# Editing a minibinder against a bacterial SpoU-type methyltransferase

The target was a bacterial tRNA/rRNA methyltransferase SpoU type domain-containing protein.

Target sequence: MPIAILLHNIRSAHNVGSIFRTADAAGVAKIYLCGYTPVPIDRFGRPQKEIAKTALGAERSLPWEYFKSPVPLISKLSAGGGSSSGGKKQKWGIVGVEQDRRSRDYRKYRVKAPTLFIFGNEVRGLSHELRAKCDVLIEIPMHGKKESLNVSVAAGIVLFQMLANSH

Starting minibinder sequence: QITISAKELRDIYEEKGKDGDNLNEIFDVLFQALSELNKGGEVYFSYDNETDKVTVSLTDKSITAEQIKEEFEKQLQ

Predicted starting complex, target first:
């Protein structure tokens, strides 16, 4: 079952590049870059330098697409417009990764269909509007004094858990 | 839906001597241009790295790719 990710309004090119490298290693099928998230090519079509420093070529090997708004992407995938096993159209699950009262422990979530995992802004997380468009919210339970993780670290924890049975 | 070559947008942007190192700056100007043309309507676009094409969806279906490129150029001065 393919897993894709959406990076919505990530501020840091360093985080984007780290997530590309992690997603490639985990076996993610595609990255969607959304809003003001930096894209990995410059205005001349060449590698964007800050992303390249941490992505180390993953930005060239892993498919990606840019959307100004997450709405048309979510609509397309929810209607079965994305890639699926066997080439048949299948509805995608839309899962937000966020600390929220409604969030489930990420360890209890099981991928049963093609799934999009959404990661949000380093400071603000996922907007309330975007959370409302998710079928499920999941979180990494915190046991210490810190209330959140760096977004690239959170991506690594979630993606390797969800893709562990693919390999 | 309207399809525009991202190369055409990059060529216009470079011709105007604008600073900036990433494609996001071109997307910001494109959003400004689309918003000006489609006043009061919804503006969506995406960019596909494999085809190097921008796909635009606007409420006003009369807007053409050429009008978008002209307004894009205007937004750059």
């Amino acid at each position: 079952m393919p897993i894709a990710i959406l990076l919505h309004n990530i501020r840091s090119a360093h985080n984007v590049g780290s997530i590309f490298r992690t997603a490639d290693a985990a076996g993610v099928a595609k990255i969607y870059l959304c809003g003001y998230t930096p894209v990995p090519i410059d205005r001349f079509g060449r590698p964007q330098k800050e992303i390249a420093k941490t992505a180390l070529g993953a930005e060239r090997s892993l498919p990606w697409e840019y959307f100004k708004s997450p709405v048309p992407l979510i609509s397309k995938l929810s209607a079965g417009g994305g890639s699926s096993s066997g080439g048949k159209k299948q509805k995608w699950g839309i899962v937000g990764v966020e600390q929220d009262r409604r969030s489930r422990d990420y360890r209890k979530y099981r991928v049963k269909a093609p799934t999009l995992f959404i990661f949000g802004n380093e400071v603000r997380g996922l907007s309330h509007e975007l959370r409302a468009k998710c079928d499920v919210l999941i979180e990494i339970p915190m046991h210490g004094k810190k209330e959140s993780l760096n977004v690239s670290v959170a991506a690594g924890i979630v993606l390797f858990q969800m893709l562990a049975n693919s390999h | 839906q309207i399809t525009i070559s991202a190369k055409e947008l990059r060529d216009i942007y470079e011709e105007k001597g604008k600073d900036g190192d990433n494609l996001n700056e071109i997307f910001d100007v494109l959003f400004q241009a689309l918003s000006e043309l489609n006043k009061g309507g919804e503006v969506y676009f995406s960019y596909d790295n494999e085809t190097d094409k921008v796909t635009v969806s606007l409420t006003d279906k009369s807007i053409t790719a050429e009008q978008i490129k002209e307004e894009f150029e205007k937004q750059l001065q």

All structures and binding outcomes described here were inferred by computation, and none was measured.

## Design 1: F27L

The edit F27L, in the binder's second helix, was predicted to stabilize the complex. Phe27 had rested against target Val39 and Tyr66, whereas leucine touched only Tyr66. A smaller, more flexible hydrophobic side chain may have fitted beside that ring more easily, even with less reach. This design became the baseline, the running best on which further edits were made.

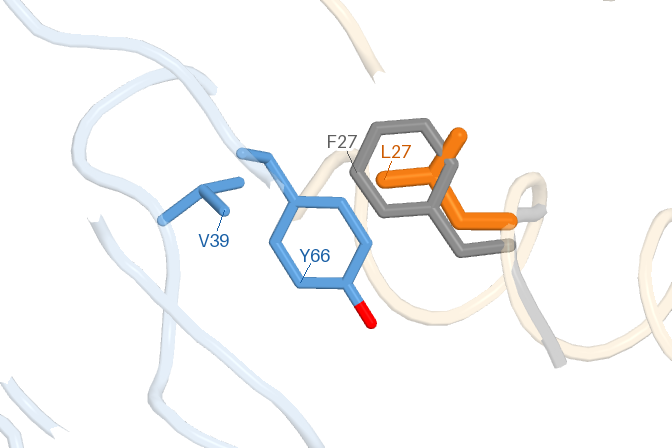
F27L beside target Val39 and Tyr66, with the old side chain in gray, the new one in orange and target residues in blue. Each close-up shows one of several predicted models, with close polar atoms joined by dashes; the text counts only contacts that most of the models share.

## Design 2: D19E

Lengthening an acidic binder loop residue with D19E made no appreciable difference in silico. Asp19 had only grazed target Arg43, and glutamate found no consistent partner. The extra methylene produced no salt bridge despite the nearby positive charge, and Asp19 stayed.

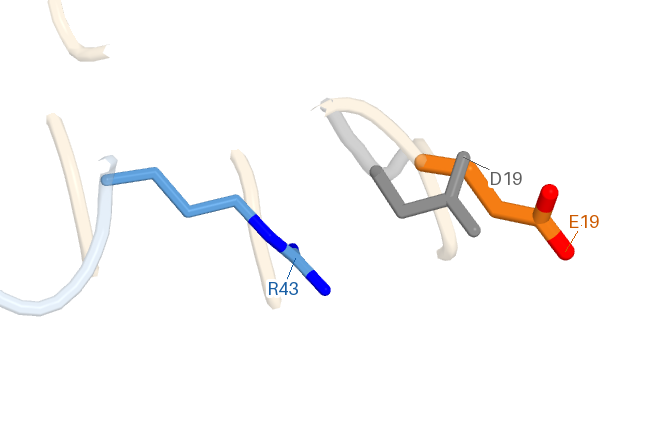
D19E near target Arg43.

## Design 3: N24V

With N24V in the second helix, the design outperformed the baseline in silico. Asn24 had hydrogen-bonded to the target backbone at Thr37 and Val39 and lain against Pro38 and Val39. Valine instead met target Tyr36, Thr37 and Tyr66, where the aromatic rings plausibly suited a nonpolar neighbor.

Binder Asn22 took over hydrogen bonding to the Val39 backbone and contact with Pro38, which may have offset the loss. Binder Arg10 also reached target Gly45, and a close approach between two negative charges, binder Asp48 and target Glu65, disappeared. Val24 was carried forward.

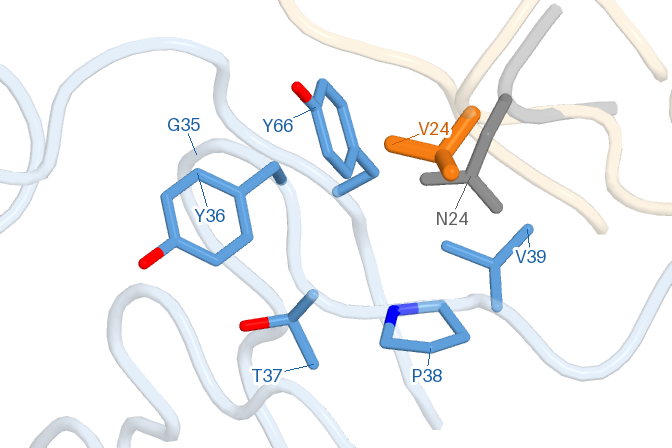
N24V with target Tyr66 and the loop from Gly35 to Val39.

## Design 4: R10E

The charge reversal R10E, in the first helix, was predicted to destabilize the complex severely. Arg10 had lain along target Arg43, Phe44 and Gly45, but with glutamate the binder could not be placed reliably. Although an acid might seem a natural partner for Arg43, this loop may have depended more on arginine's long chain and flat guanidinium group for packing. Arg10 was retained.

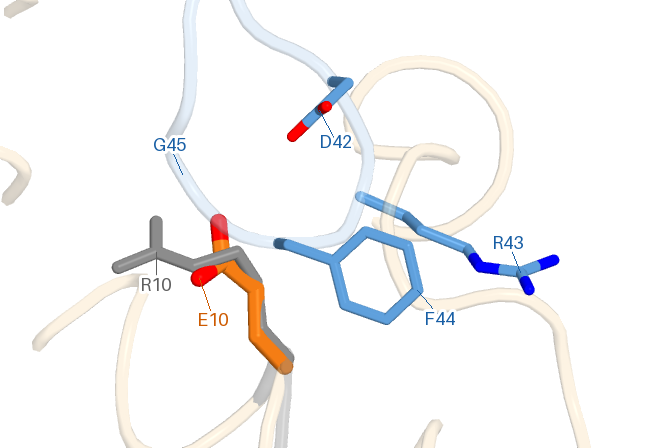
R10E overlaid on the baseline's pose, beside target Asp42, Arg43, Phe44 and Gly45.

## Design 5: L23Y

The design carrying L23Y, in the second helix, underperformed by a wide margin in silico. Leu23 had contacted target Val39 and Ile41. Tyrosine preserved both the packing and a main-chain hydrogen bond with Ile41, but lost Val39. One possible explanation was that its polar hydroxyl was poorly accommodated at this hydrophobic patch. The edit was dropped.

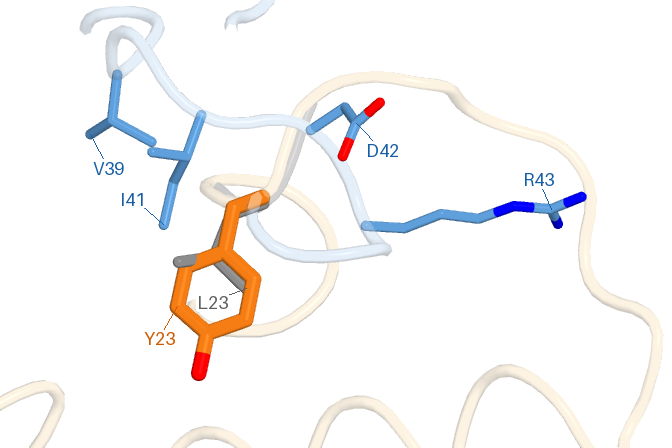
L23Y with target Val39, Ile41, Asp42 and Arg43.

## Design 6: N49G

Removing a binder loop side chain with N49G was predicted to destabilize the complex greatly. Asn49 had leaned on target Trp64, and the glycine variant had no dependable binding arrangement. Glycine offers little packing surface and frees the backbone, so it may also have loosened the adjoining second strand. The baseline kept Asn49.

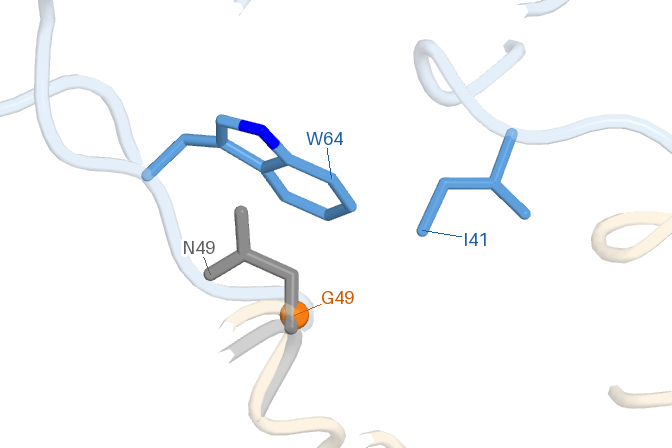
N49G superimposed on the baseline's pose, near target Ile41 and Trp64.

## Design 7: Y47L

In the second strand, Y47L caused the design to underperform heavily in silico. Tyr47 had touched target Ile41, Trp64 and Tyr66 while pairing its backbone with that of Tyr66. With leucine, the binder's position became uncertain. The broad ring probably bridged the target's loop and strand in a way that a shorter aliphatic group could not, and tyrosine remained.

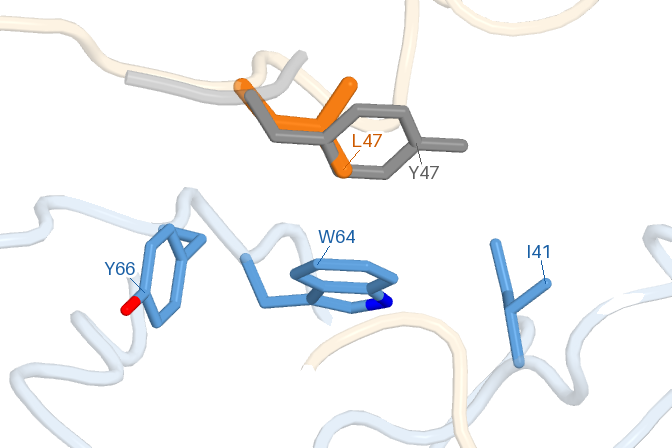
Y47L among target Ile41, Trp64 and Tyr66.

## Design 8: D21H

The binder loop edit D21H left predicted stability essentially unchanged. Aspartate and histidine both made only glancing contact with target Asp42, Arg43 and Gln48. So loosely engaged a side chain apparently had little to gain or lose from a change in charge and shape. Histidine was not adopted.

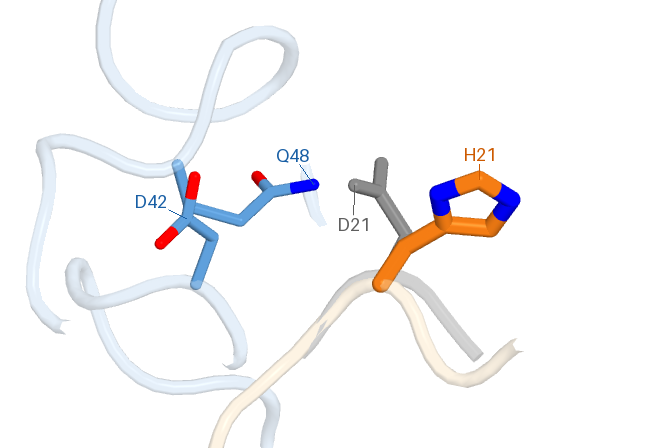
D21H near target Asp42 and Gln48.

## Design 9: L27G

A further reduction at binder position 27, L27G, was predicted to destabilize the complex sharply. Leu27 had packed against target Tyr66, and no trustworthy pose emerged without it. The earlier benefit of shrinking phenylalanine therefore had a limit. Glycine probably left a gap beside Tyr66, and its flexibility could also have weakened the second helix. Leu27 stayed.

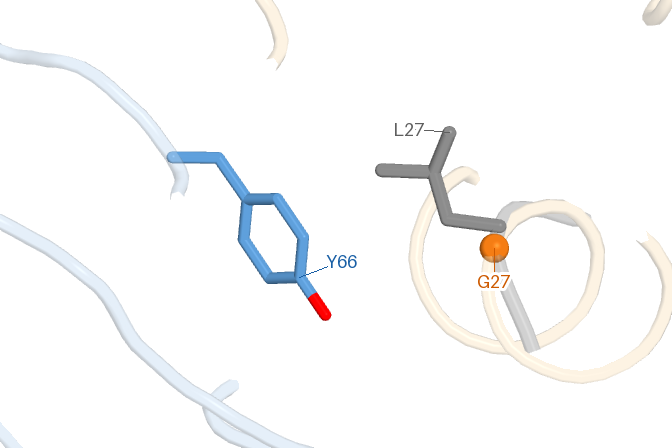
L27G laid onto the baseline's pose, beside target Tyr66.

## Design 10: I26F

Introducing I26F into the second helix gave a design that underperformed markedly in silico. Both side chains contacted target Arg43, so the differences lay elsewhere. Binder Arg10 lost target Gly45, and binder Asn22 stopped packing against target Val39, which binder Val24 now touched. Binder Asp48 also pressed against the similarly charged target Glu65. The larger ring may have shifted the binder's seating, and the edit was discarded.

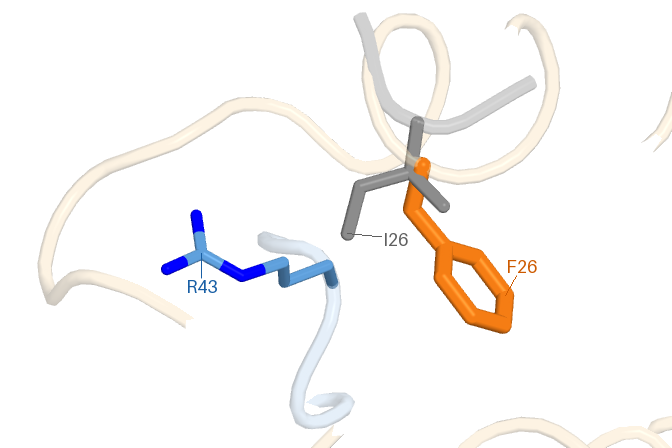
I26F beside target Arg43.

## Design 11: R10L and D19N

Together, R10L in the first helix and D19N in the following loop were predicted to destabilize the complex strongly. Leu10 merely brushed target Asp42 through Gly45, where arginine had packed closely, while position 19 remained marginal to target Arg43. Binder Tyr44 and Tyr47 lost packing with target Ser69 and Tyr66, respectively. Binder Asp48 approached target Glu65, and binder Asn49 gained a hydrogen bond to the backbone of target Trp64.

Losing Arg10 seemed the likelier cause given R10E, although this pair did not isolate it. Neither edit was kept.

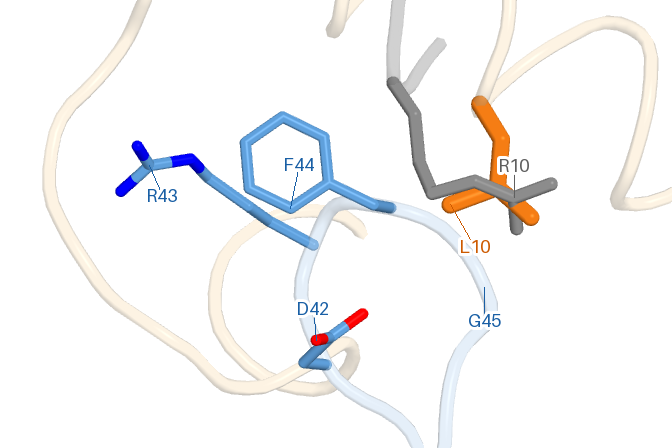
R10L with target Asp42, Arg43, Phe44 and Gly45.

## Design 12: L23F

The second-helix edit L23F outperformed the baseline in silico. Phenylalanine retained leucine's contacts with target Val39 and Ile41, including the main-chain hydrogen bond, while a salt bridge between binder Asp28 and target Lys68 was lost. The contacts alone did not explain the gain, but the ring may have covered the hydrophobic patch more fully. The contrast with tyrosine suggested that the hydroxyl had been the obstacle there. Phe23 joined the baseline.

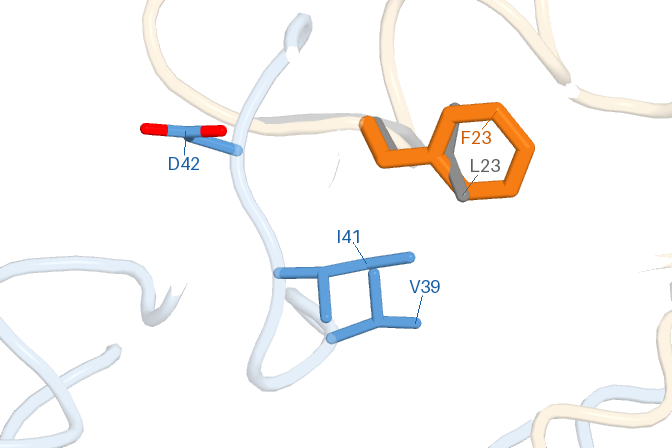
L23F beside target Val39, Ile41 and Asp42.

## Design 13: F31Y

Farther along the second helix, F31Y performed on a par with the baseline in silico. Either ring lay against target Lys68, whose methylene chain can pack on an aromatic face. Unlike at binder position 23, an added hydroxyl was tolerated, perhaps because it could stay in water. Phe31 was retained.

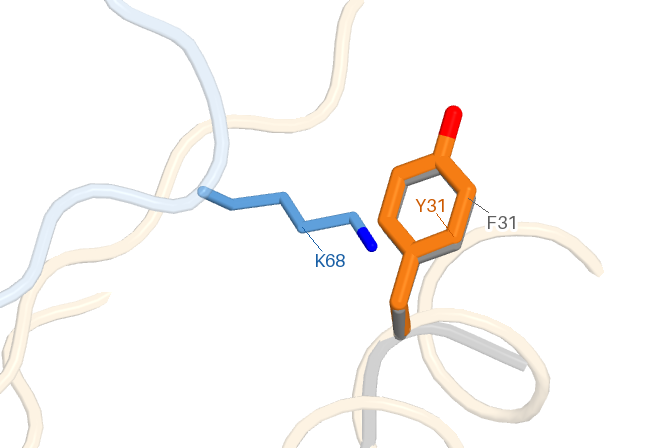
F31Y next to target Lys68.

## Design 14: E14I and F45L

Combining E14I in the first helix with F45L in the second strand was predicted to stabilize the complex. Glu14 had touched target Phe44, and isoleucine contacted both Phe44 and Arg43, plausibly offering their carbon surfaces a better match. Leu45 gave up phenylalanine's contact with target Tyr66 but maintained packing and backbone pairing with target Lys68.

Elsewhere, binder Asp28 regained its salt bridge to Lys68, although binder Asp48 neared target Glu65 and binder Tyr44 lost target Ser69. Neither edit could be credited alone, and both were carried forward.

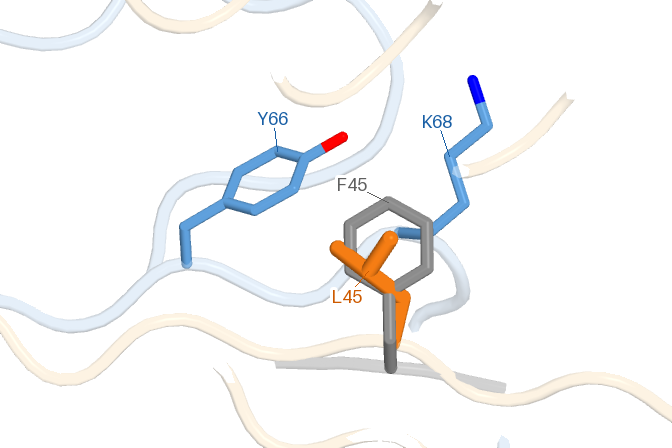
F45L with target Tyr66 and Lys68.

## Design 15: F31Y and N49S

Pairing the helix edit F31Y with the loop edit N49S was neutral in silico. Tyr31 again preserved contact with target Lys68. Ser49, like asparagine, rested on target Trp64, and it added a hydrogen bond to that residue's backbone. A small polar side chain thus appeared sufficient where glycine had not been, though the extra bond brought no evident net benefit. The baseline was unchanged.

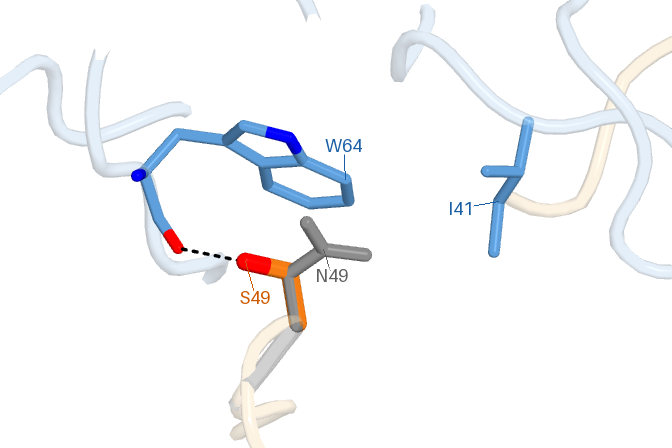
N49S near target Ile41 and Trp64.

## Design 16: F23H

With F23H in the second helix, the design underperformed drastically in silico. Phe23 had covered target Val39 and Ile41, whereas the histidine variant could not be positioned with confidence. Histidine is aromatic but polar, so this result, like L23Y, suggested that the patch favored a purely hydrocarbon side chain. Phe23 remained.

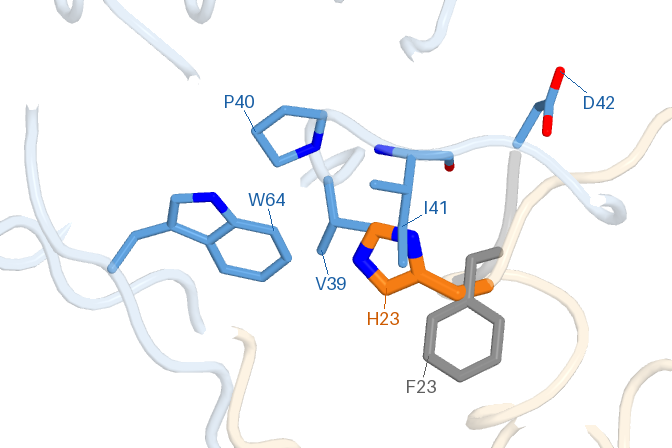
F23H overlaid on the baseline's pose, with target Val39, Pro40, Ile41, Asp42 and Trp64.

## Design 17: I26Y and F31L

Two second-helix edits, I26Y and F31L, were jointly predicted to destabilize the complex greatly. Ile26 had packed against target Arg43 and Phe31 against target Lys68, and both contacts became faint. Binder Ile14 also lost Arg43, while binder Asn22 lost its packing on target Pro38 and its hydrogen bond to target Val39.

New hydrogen bonds from binder Lys18 to target Arg43 and from binder Asn49 to target Trp64 evidently did not compensate. The result echoed I26F, but F31L could have contributed. Both edits were dropped.

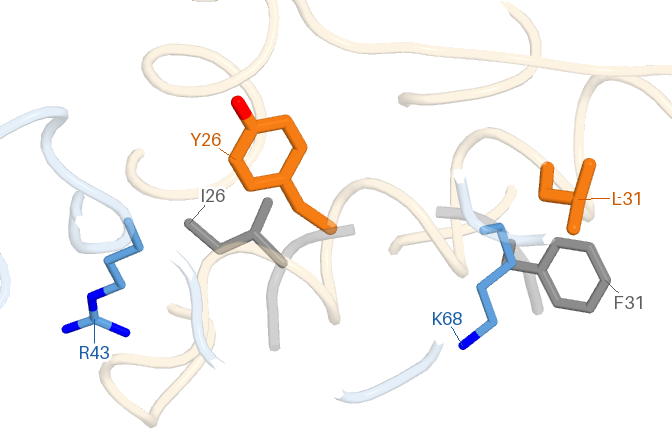
I26Y and F31L with target Arg43 and Lys68.

## Design 18: D19E and D21L

The loop edits D19E and D21L roughly matched the baseline in silico. By this stage, binder Asp19 and Asp21 made backbone hydrogen bonds to target Arg43 and Gln48, respectively, and their replacements only skimmed the target. Those bonds apparently contributed little, perhaps because water could substitute for them. Both aspartates stayed.

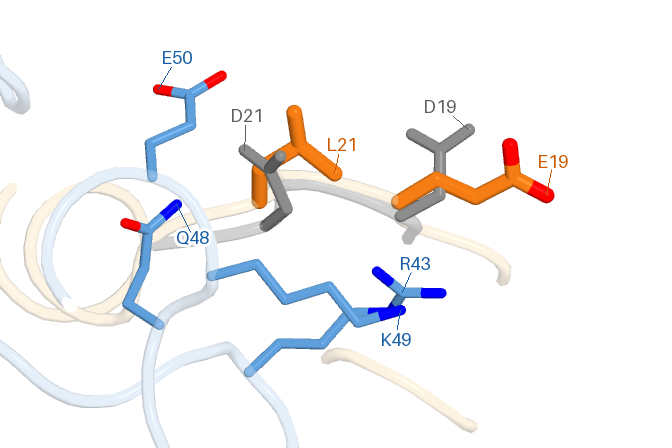
D19E and D21L near target Arg43, Gln48, Lys49 and Glu50.

## The design carrying E14I, L23F, N24V, F27L and F45L

Design 14 was the best overall. It far outperformed the starting minibinder in silico, and its interface was predicted with confidence.

Final sequence: QITISAKELRDIYIEKGKDGDNFVEILDVLFQALSELNKGGEVYLSYDNETDKVTVSLTDKSITAEQIKEEFEKQLQ

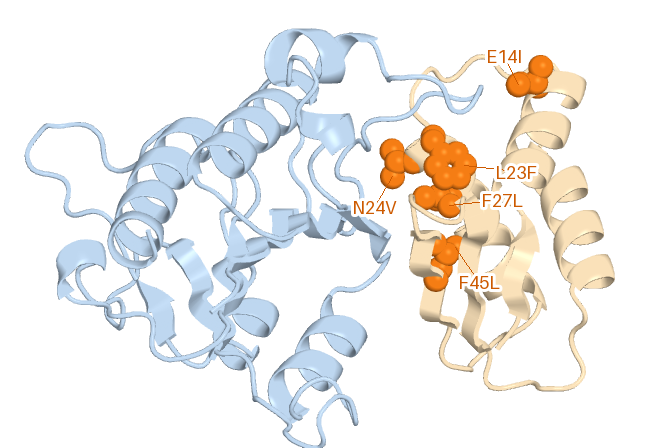
The whole final complex, with the target in pale blue, the binder in pale orange and side chains that differ from the start as orange spheres.

## What this target wants from a binder

The predictions favored nonpolar side chains on the binder's second helix, facing target Tyr36, Val39, Ile41 and Tyr66: phenylalanine at position 23, valine at 24 and leucine at 27. Alongside them, binder Leu45 and Tyr47 paired their backbones with the target strand, with the Tyr47 ring spanning target Ile41, Trp64 and Tyr66. Binder position 31 accepted phenylalanine or tyrosine, and position 49 accepted asparagine or serine.

Around target Arg43 and Phe44, the predictions favored the binder's long Arg10 and compact, branched Ile26. Hydrophobic Ile14 was favored as well, though it was tested only together with Leu45. Binder loop positions 19 and 21 tolerated changes without reward.

The changes to avoid in the binder, according to the predictions, were polar rings at position 23, aromatic bulk at 26, glycine at 27 or 49, and shorter replacements for Arg10 or Tyr47. Overall, well-fitted packing appeared to matter more than additional hydrogen bonds or simple charge matching.